Q: How can an antibody cover a mostly helical patch of Elongin-A where oily side chains lie among charged ones? It must bury the former without stranding the latter.

The target sequence is: MMRRDQIRAHKRPTPTLVDLCVQKVIHNVRYLGNVGSFDQHMLEQILPHCTADQLMHVEKSTKGRDLSPVTDKLWKKFFEKQFGTNSTDEVIKRMKEKRVSFRWMQLFESLMGK

The starting antibody Fv is: VH: QVQLVQSGAEVKKPGSSVKVSCKASGGSIRNIAISWVRQAPGQGLEWMGWIVPYFDETNYAQKFQGRVIITADESSNTAYMELNSLKSEDTAVYYCAKGINSSPISLLLPLNSGLDIWGQGTMVTVSS VL: DIVLTQTPLSLPVSLGDQASISCRSSQSVKHGFLKTPFHWYLQKPGQSPKLLIYKASNRASGVPDRFSGSGSGTDFTLKISRVEAEDLGVYFCSQNMENAQTTFGAGTKLELK

A model of the two together, with the target as the first chain:
Amino acid sequence: MMRRDQIRAHKRPTPTLVDLCVQKVIHNVRYLGNVGSFDQHMLEQILPHCTADQLMHVEKSTKGRDLSPVTDKLWKKFFEKQFGTNSTDEVIKRMKEKRVSFRWMQLFESLMGK
Amino acid sequence: QVQLVQSGAEVKKPGSSVKVSCKASGGSIRNIAISWVRQAPGQGLEWMGWIVPYFDETNYAQKFQGRVIITADESSNTAYMELNSLKSEDTAVYYCAKGINSSPISLLLPLNSGLDIWGQGTMVTVSS
Amino acid sequence: DIVLTQTPLSLPVSLGDQASISCRSSQSVKHGFLKTPFHWYLQKPGQSPKLLIYKASNRASGVPDRFSGSGSGTDFTLKISRVEAEDLGVYFCSQNMENAQTTFGAGTKLELK
Repeated sequence: MMRRDQIRAHKRPTPTLVDLCVQKVIHNVRYLGNVGSFDQHMLEQILPHCTADQLMHVEKSTKGRDLSPVTDKLWKKFFEKQFGTNSTDEVIKRMKEKRVSFRWMQLFESLMGK
Repeated sequence: QVQLVQSGAEVKKPGSSVKVSCKASGGSIRNIAISWVRQAPGQGLEWMGWIVPYFDETNYAQKFQGRVIITADESSNTAYMELNSLKSEDTAVYYCAKGINSSPISLLLPLNSGLDIWGQGTMVTVSS
Repeated sequence: DIVLTQTPLSLPVSLGDQASISCRSSQSVKHGFLKTPFHWYLQKPGQSPKLLIYKASNRASGVPDRFSGSGSGTDFTLKISRVEAEDLGVYFCSQNMENAQTTFGAGTKLELK
């Protein structure tokens, strides 16, 4: 009983081949385009490393797949960084009052386009 | 390109009402903000209110609150301004005009842009 | 209500002159995250008003580059570098701050000497 527990007491995670590939993509994130073939786990690890311009390029380059389950929270963070917390809270309030839900990428583009 | 065409001139008696139409073409009225602005003869411009049909939202100038009703009919692509209890001081040219914002998402955000397309104006004369 | 005071009310010019029109607001014209909601219009005789400048300094579509707008806070200026005959008419400043009523200045008549 104690030997089993001692044998399993401490393991360090070993990188998988997938983990190493993800790290290489993160290192080269500036070259990302179409990510339609990436599973959601990979996207959740990779896409947070994009700048707003890089993420916009990924969004525009990826056809036939809705990335918003992964990217909408990232766009909210970019909006908040660009326009401040008070402005972000005002937009949230307006969407609630009007009973609409727009993606944060669309909101970001709308204000940046002037 | 959106264009706005207004109904023809009207002559009204004091105490009556007028309803001016503003028909849009080249785009849906649902996706724009329509303002109404009047100008008495030889005078400046006076904002009366706006409508954002997408959100079924109106905003009236305090001076006209209670006398003005601004509506839109999306099926006819037409906005309307009705002014009640007319007085001789209401004699003016009435304009409709659209804001620069042209999408539902940009209409969610505070309106801070100018009026880029104007109707030709409708003369309303109130006389006994 | 925000009052906009234009000066001068009448501006006589010769063609080719530089013209400058001022508009002063009774309150600071700014918004938290939006650009300044302050605009200029021209109304030529017998015509509807036409947008010239929006958000203090942006020229509307089709407006020649001889028109420029500047200012912030309470003081705004429209300049015409070389007045042409088509520029004659009445100029109006306007503001539409968030949560505030839209107001216009009284107008400045640009006319030949």

A: Each step tests edits on the parent sequence, the best design so far. Every structure and outcome here is a prediction, with no binding measurements behind it. H: and L: mark the antibody's heavy and light chains, each numbered sequentially; residues without a prefix are the target's.

Q: The first step makes F to Y at position H:55 and K to H at position L:35. What do they do?

A: H:F55, in CDR-H2, rests against K98 and V100, while L:K35, in CDR-L1, sits near the similarly charged K114. The pair is predicted to be helpful and is carried forward. H:Y55 keeps the same partners, and L:H35 grazes L111 and K114. Relief of charge repulsion may contribute, though the edits are not separated.

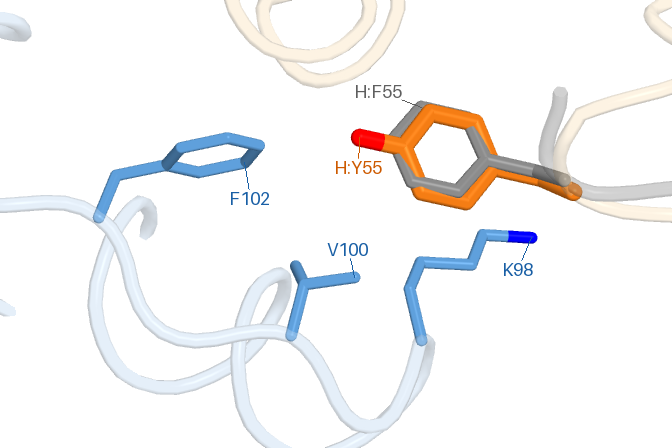
F to Y at position H:55 beside K98, V100 and F102, with the old side chain gray, the new one orange and target residues blue. Dashes in these pictures mark polar contacts in a single prediction; the discussion ignores those that don't recur across predictions.

Q: What about Y to L at position H:55 with L to G at position H:108?

A: H:Y55 lies against K98 and V100. H:L108, in CDR-H3, nestles among R94, M95, K98 and F102, and its backbone hydrogen-bonds to R94. This step is predicted to be very harmful. No reliable binding arrangement emerges, plausibly because glycine leaves a hydrophobic hollow empty.

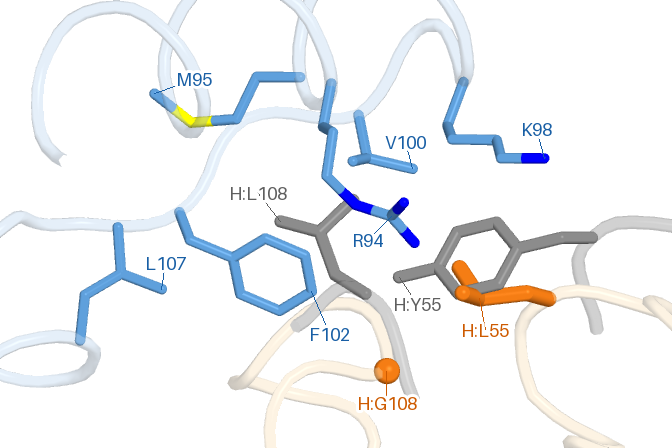
L to G at position H:108 and Y to L at position H:55, with R94, M95, K98, V100 and F102.

Q: And Y to F at position H:55, I to P at position H:105 and L to R at position H:108?

A: Besides the contacts just described for H:Y55 and H:L108, H:I105 touches F102, Q106 and L107. The predicted effect is severely harmful, and the antibody's placement becomes uncertain. Arginine would bring positive charge beside R94 and K98, and proline could distort the loop.

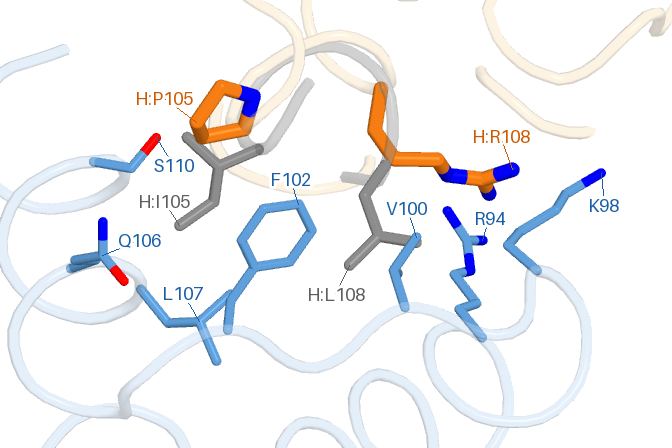
L to R at position H:108 and I to P at position H:105, overlaid on the parent's pose near R94, K98, F102 and Q106.

Q: Suppose Y to F at position H:55 comes with S to A at position H:106?

A: H:Y55 meets K98 and V100, and H:S106 only brushes S110. Together the edits are predicted to be harmful. Both replacements keep those contacts, and H:L109 even reaches V91, so contacts don't explain the loss. Each edit removes a hydroxyl, which may matter.

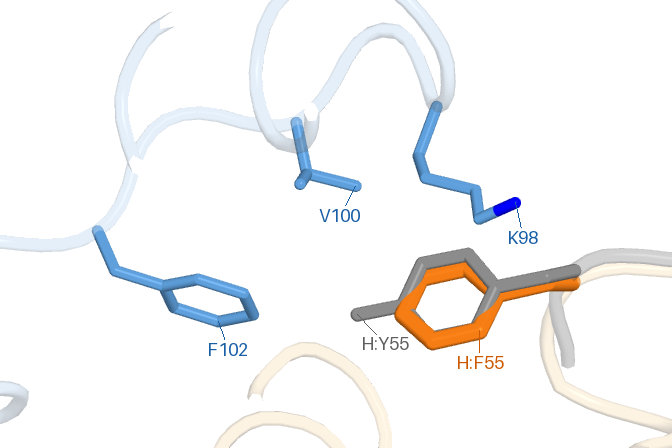
Y to F at position H:55, with K98, V100 and F102.

Q: Next come P to Q at position H:110 and G to R at position L:32.

A: H:P110 leans on R94, and L:G32 hardly reaches S87. This combination is predicted to be very helpful and joins the parent sequence. H:Q110 stays against R94, L:R32 extends along S87 and E90, and H:L109 picks up L107. Added surface and positive charge near E90 may outweigh the arginine's proximity to R94, but releasing the proline could also count.

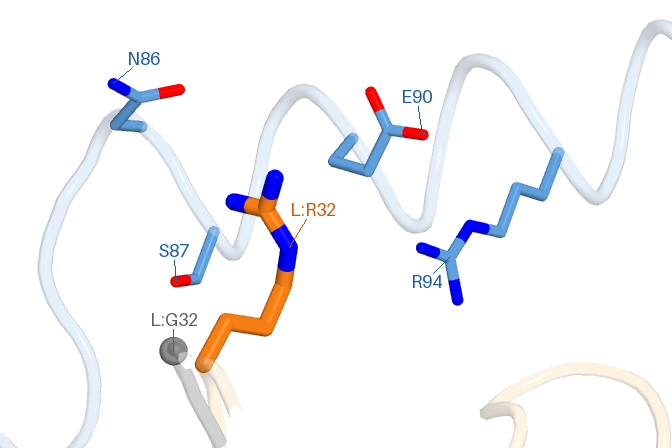
G to R at position L:32, with N86, S87, E90 and R94.

Q: How do Y to R at position H:54 and N to T at position L:96 fare?

A: H:Y54 skims V100, while L:N96, in CDR-L3, has no lasting contact with the target. The prediction is that they are strongly harmful. The complex has no dependable geometry, which such sparse contacts cannot explain; either residue might support the antibody's own loops.

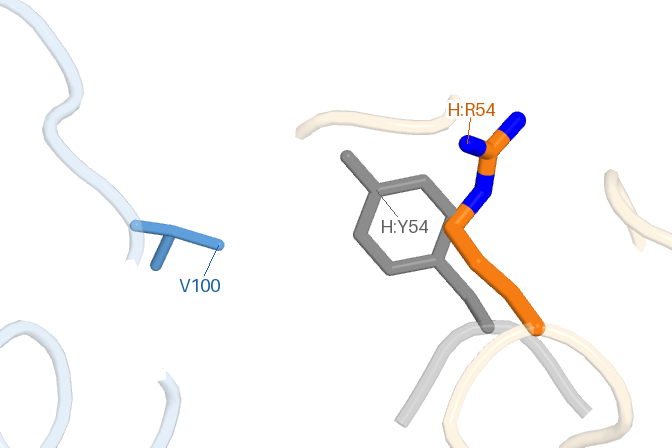
Y to R at position H:54, overlaid on the parent's pose near V100.

Q: What follows from Y to E at position H:54, I to E at position H:105 and L to H at position H:111?

A: H:Y54 grazes V100, H:I105 covers F102, Q106 and L107, and H:L111 meets the target's L111. The trio is predicted to be very harmful, leaving no trustworthy docking. Putting charged or polar groups against oily surface probably costs hydration without repaying it.

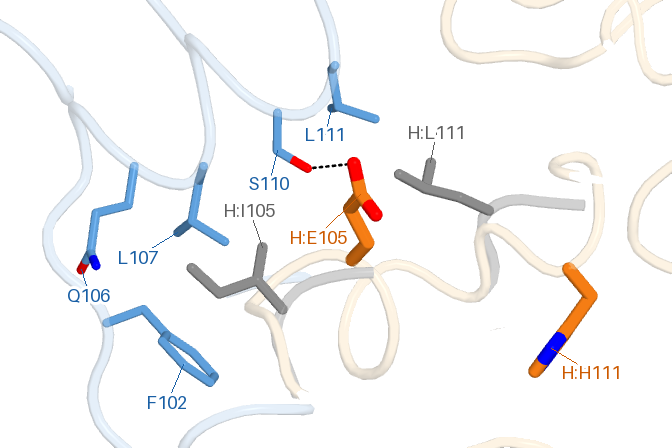
I to E at position H:105 and L to H at position H:111, with F102, Q106, L107 and L111.

Q: Consider L to P at position H:108 and R to Y at position L:32.

A: H:L108 occupies its hollow by M95 and F102, and L:R32 runs along S87 and E90, near R94. A strongly harmful effect is predicted, with no settled placement. Proline may bend the backbone that bonds to R94, while tyrosine gives up the charge beside E90.

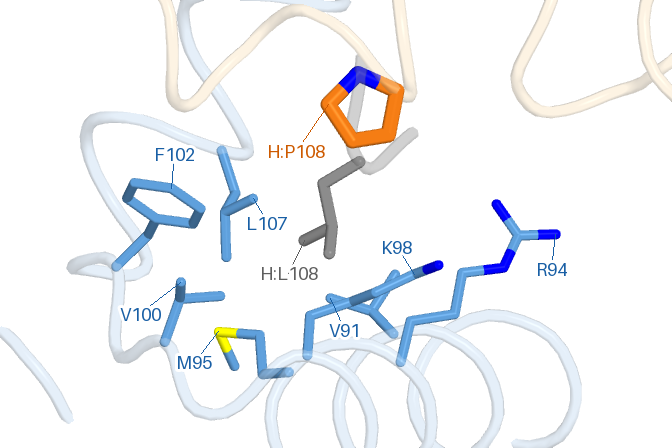
L to P at position H:108, overlaid on the parent's pose among R94, M95, K98 and F102.

Q: What of Y to R at position H:54, Y to L at position H:55 and N to F at position L:58?

A: H:Y54 brushes V100, H:Y55 contacts K98 and V100, and L:N58, in CDR-L2, stays off the target. These edits are predicted to be harmful. Their own contacts persist, but H:L108 loses K98, and H:E57 takes over a salt bridge to R94 from L:E98 while settling against K98. That rearrangement may be the cost. Since the pose survives, neither H:R54 nor H:L55 necessarily abolishes it.

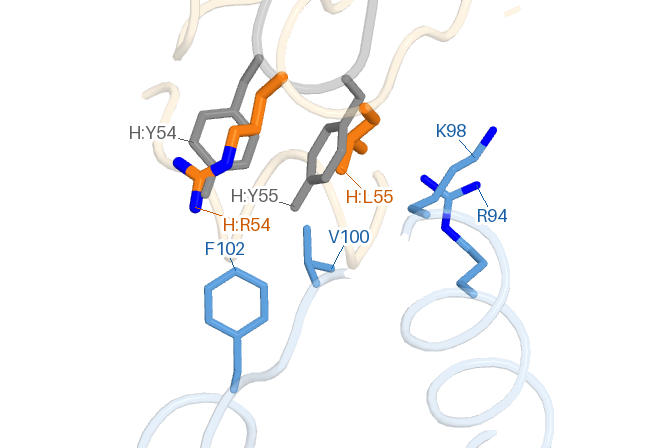
Y to L at position H:55 and Y to R at position H:54, with R94, K98, V100 and F102.

Q: And L to Y at position H:108 alongside F to Y at position L:33?

A: H:L108 fits between R94, M95, K98 and F102, while L:F33 sits among F79, F83, S87, V91 and L111. The step is predicted to be severely harmful, and the binding mode is unresolved. Tyrosine could crowd the first site or bury an unpartnered hydroxyl in the second.

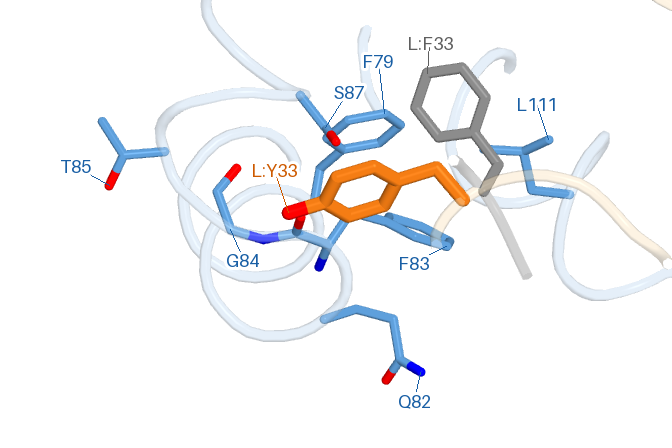
F to Y at position L:33, overlaid on the parent's pose among F79, F83, S87 and L111.

Q: Now take E to D at position H:57, L to I at position H:111 and Q to G at position L:101.

A: H:E57 forms a salt bridge with K98, H:L111 touches the target's L111, and L:Q101 makes no regular contact. The set is predicted to be helpful, so all three enter the parent sequence. H:D57 and H:I111 preserve those interactions, and L:R32 gains a hydrogen bond to N86. The fit may improve through small changes of shape, though no edit can be singled out.

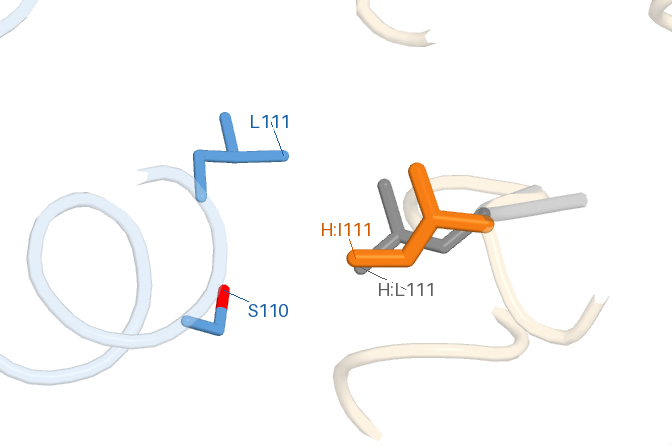
L to I at position H:111, with the target's S110 and L111.

Q: What happens with D to P at position H:57 and F to L at position L:33?

A: H:D57 pairs with K98, and L:F33 fills the pocket lined by F79, F83, S87, V91 and L111. They are predicted to be very harmful. The salt bridge disappears, L:L33 retains only S87 and L111, and L:R32 lets go of N86. L:L34 reaches F83, but apparently cannot make up for the missing ring and charge.

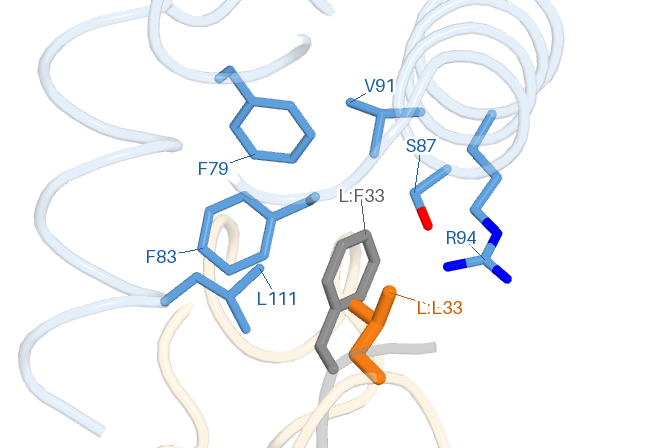
F to L at position L:33, with F79, F83, S87, V91 and L111.

Q: How about I to Y at position H:105, L to G at position H:108 and I to L at position H:111?

A: H:I105 lies on F102 and Q106, H:L108 holds its hollow, and H:I111 meets L111. Here the prediction is strongly harmful. The antibody shifts: H:G108 merely grazes R94, H:L111 disengages, and neighboring contacts reshuffle. H:Y105 keeps its partners and adds a hydrogen bond to Q106, which seems poor compensation for the emptied hollow.

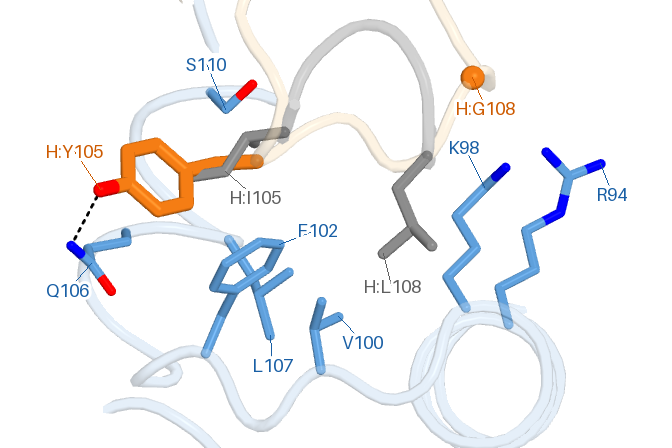
I to Y at position H:105 and L to G at position H:108, with R94, K98, F102 and Q106.

Q: And S to N at position H:103 with P to M at position L:37?

A: Neither original residue consistently touches the target. The edits are predicted to be harmless, bringing no clear gain, and the parent sequence stays. Both replacements also remain off the target, which may explain the tie, although H:L109, L:L34 and L:H35 make new contacts with R94, F83 and L111 respectively.

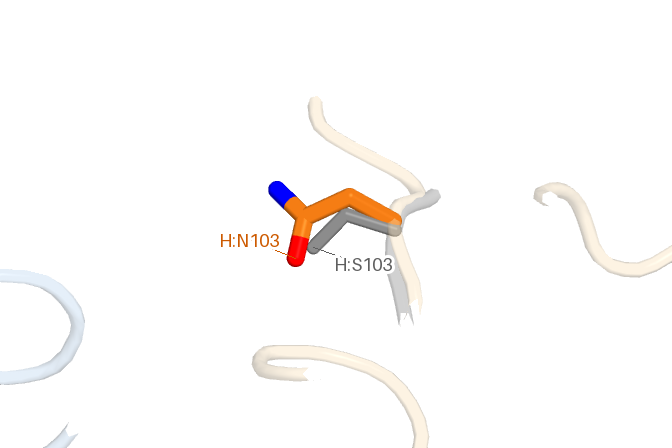
S to N at position H:103, with no target residue close enough to draw.

Q: Which design comes out best overall?

A: The one carrying H:Y55, H:D57, H:Q110, H:I111, L:R32, L:H35 and L:G101. It is predicted to be far better than the start, with a confidently modelled interface.

Its sequence is: VH: QVQLVQSGAEVKKPGSSVKVSCKASGGSIRNIAISWVRQAPGQGLEWMGWIVPYYDDTNYAQKFQGRVIITADESSNTAYMELNSLKSEDTAVYYCAKGINSSPISLLLQINSGLDIWGQGTMVTVSS VL: DIVLTQTPLSLPVSLGDQASISCRSSQSVKHRFLHTPFHWYLQKPGQSPKLLIYKASNRASGVPDRFSGSGSGTDFTLKISRVEAEDLGVYFCSQNMENAGTTFGAGTKLELK

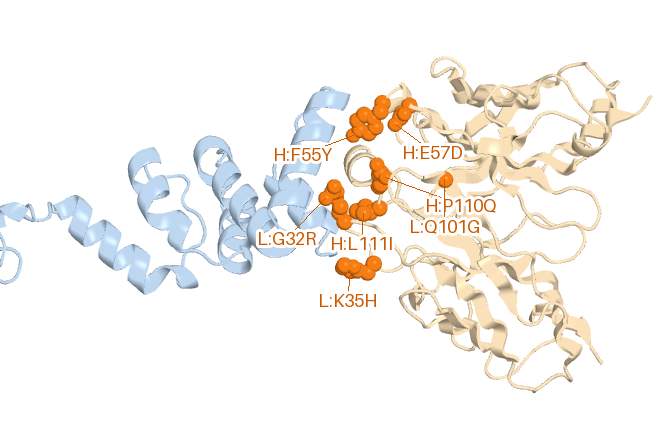
The whole final complex, with the target pale blue, the binder pale orange and side chains that differ from the start as orange spheres.

Q: What does this target want from a binder?

A: The predictions favor two hydrophobic anchors: leucine at H:108 against M95 and F102, and phenylalanine at L:33 against F79, F83 and V91. Aliphatic side chains at H:105, H:109 and H:111 cover the surface from F102 to L111. Around them, the favored arrangement has tyrosine at H:55, acids at H:57 and L:98 facing K98 and R94, and arginine at L:32 beside N86 and E90.

The predictions disfavor shrinking or enlarging the anchors, putting charge or proline on the oily contacts, and losing the acid opposite K98. Because edits always come in groups, each single-position preference remains an inference.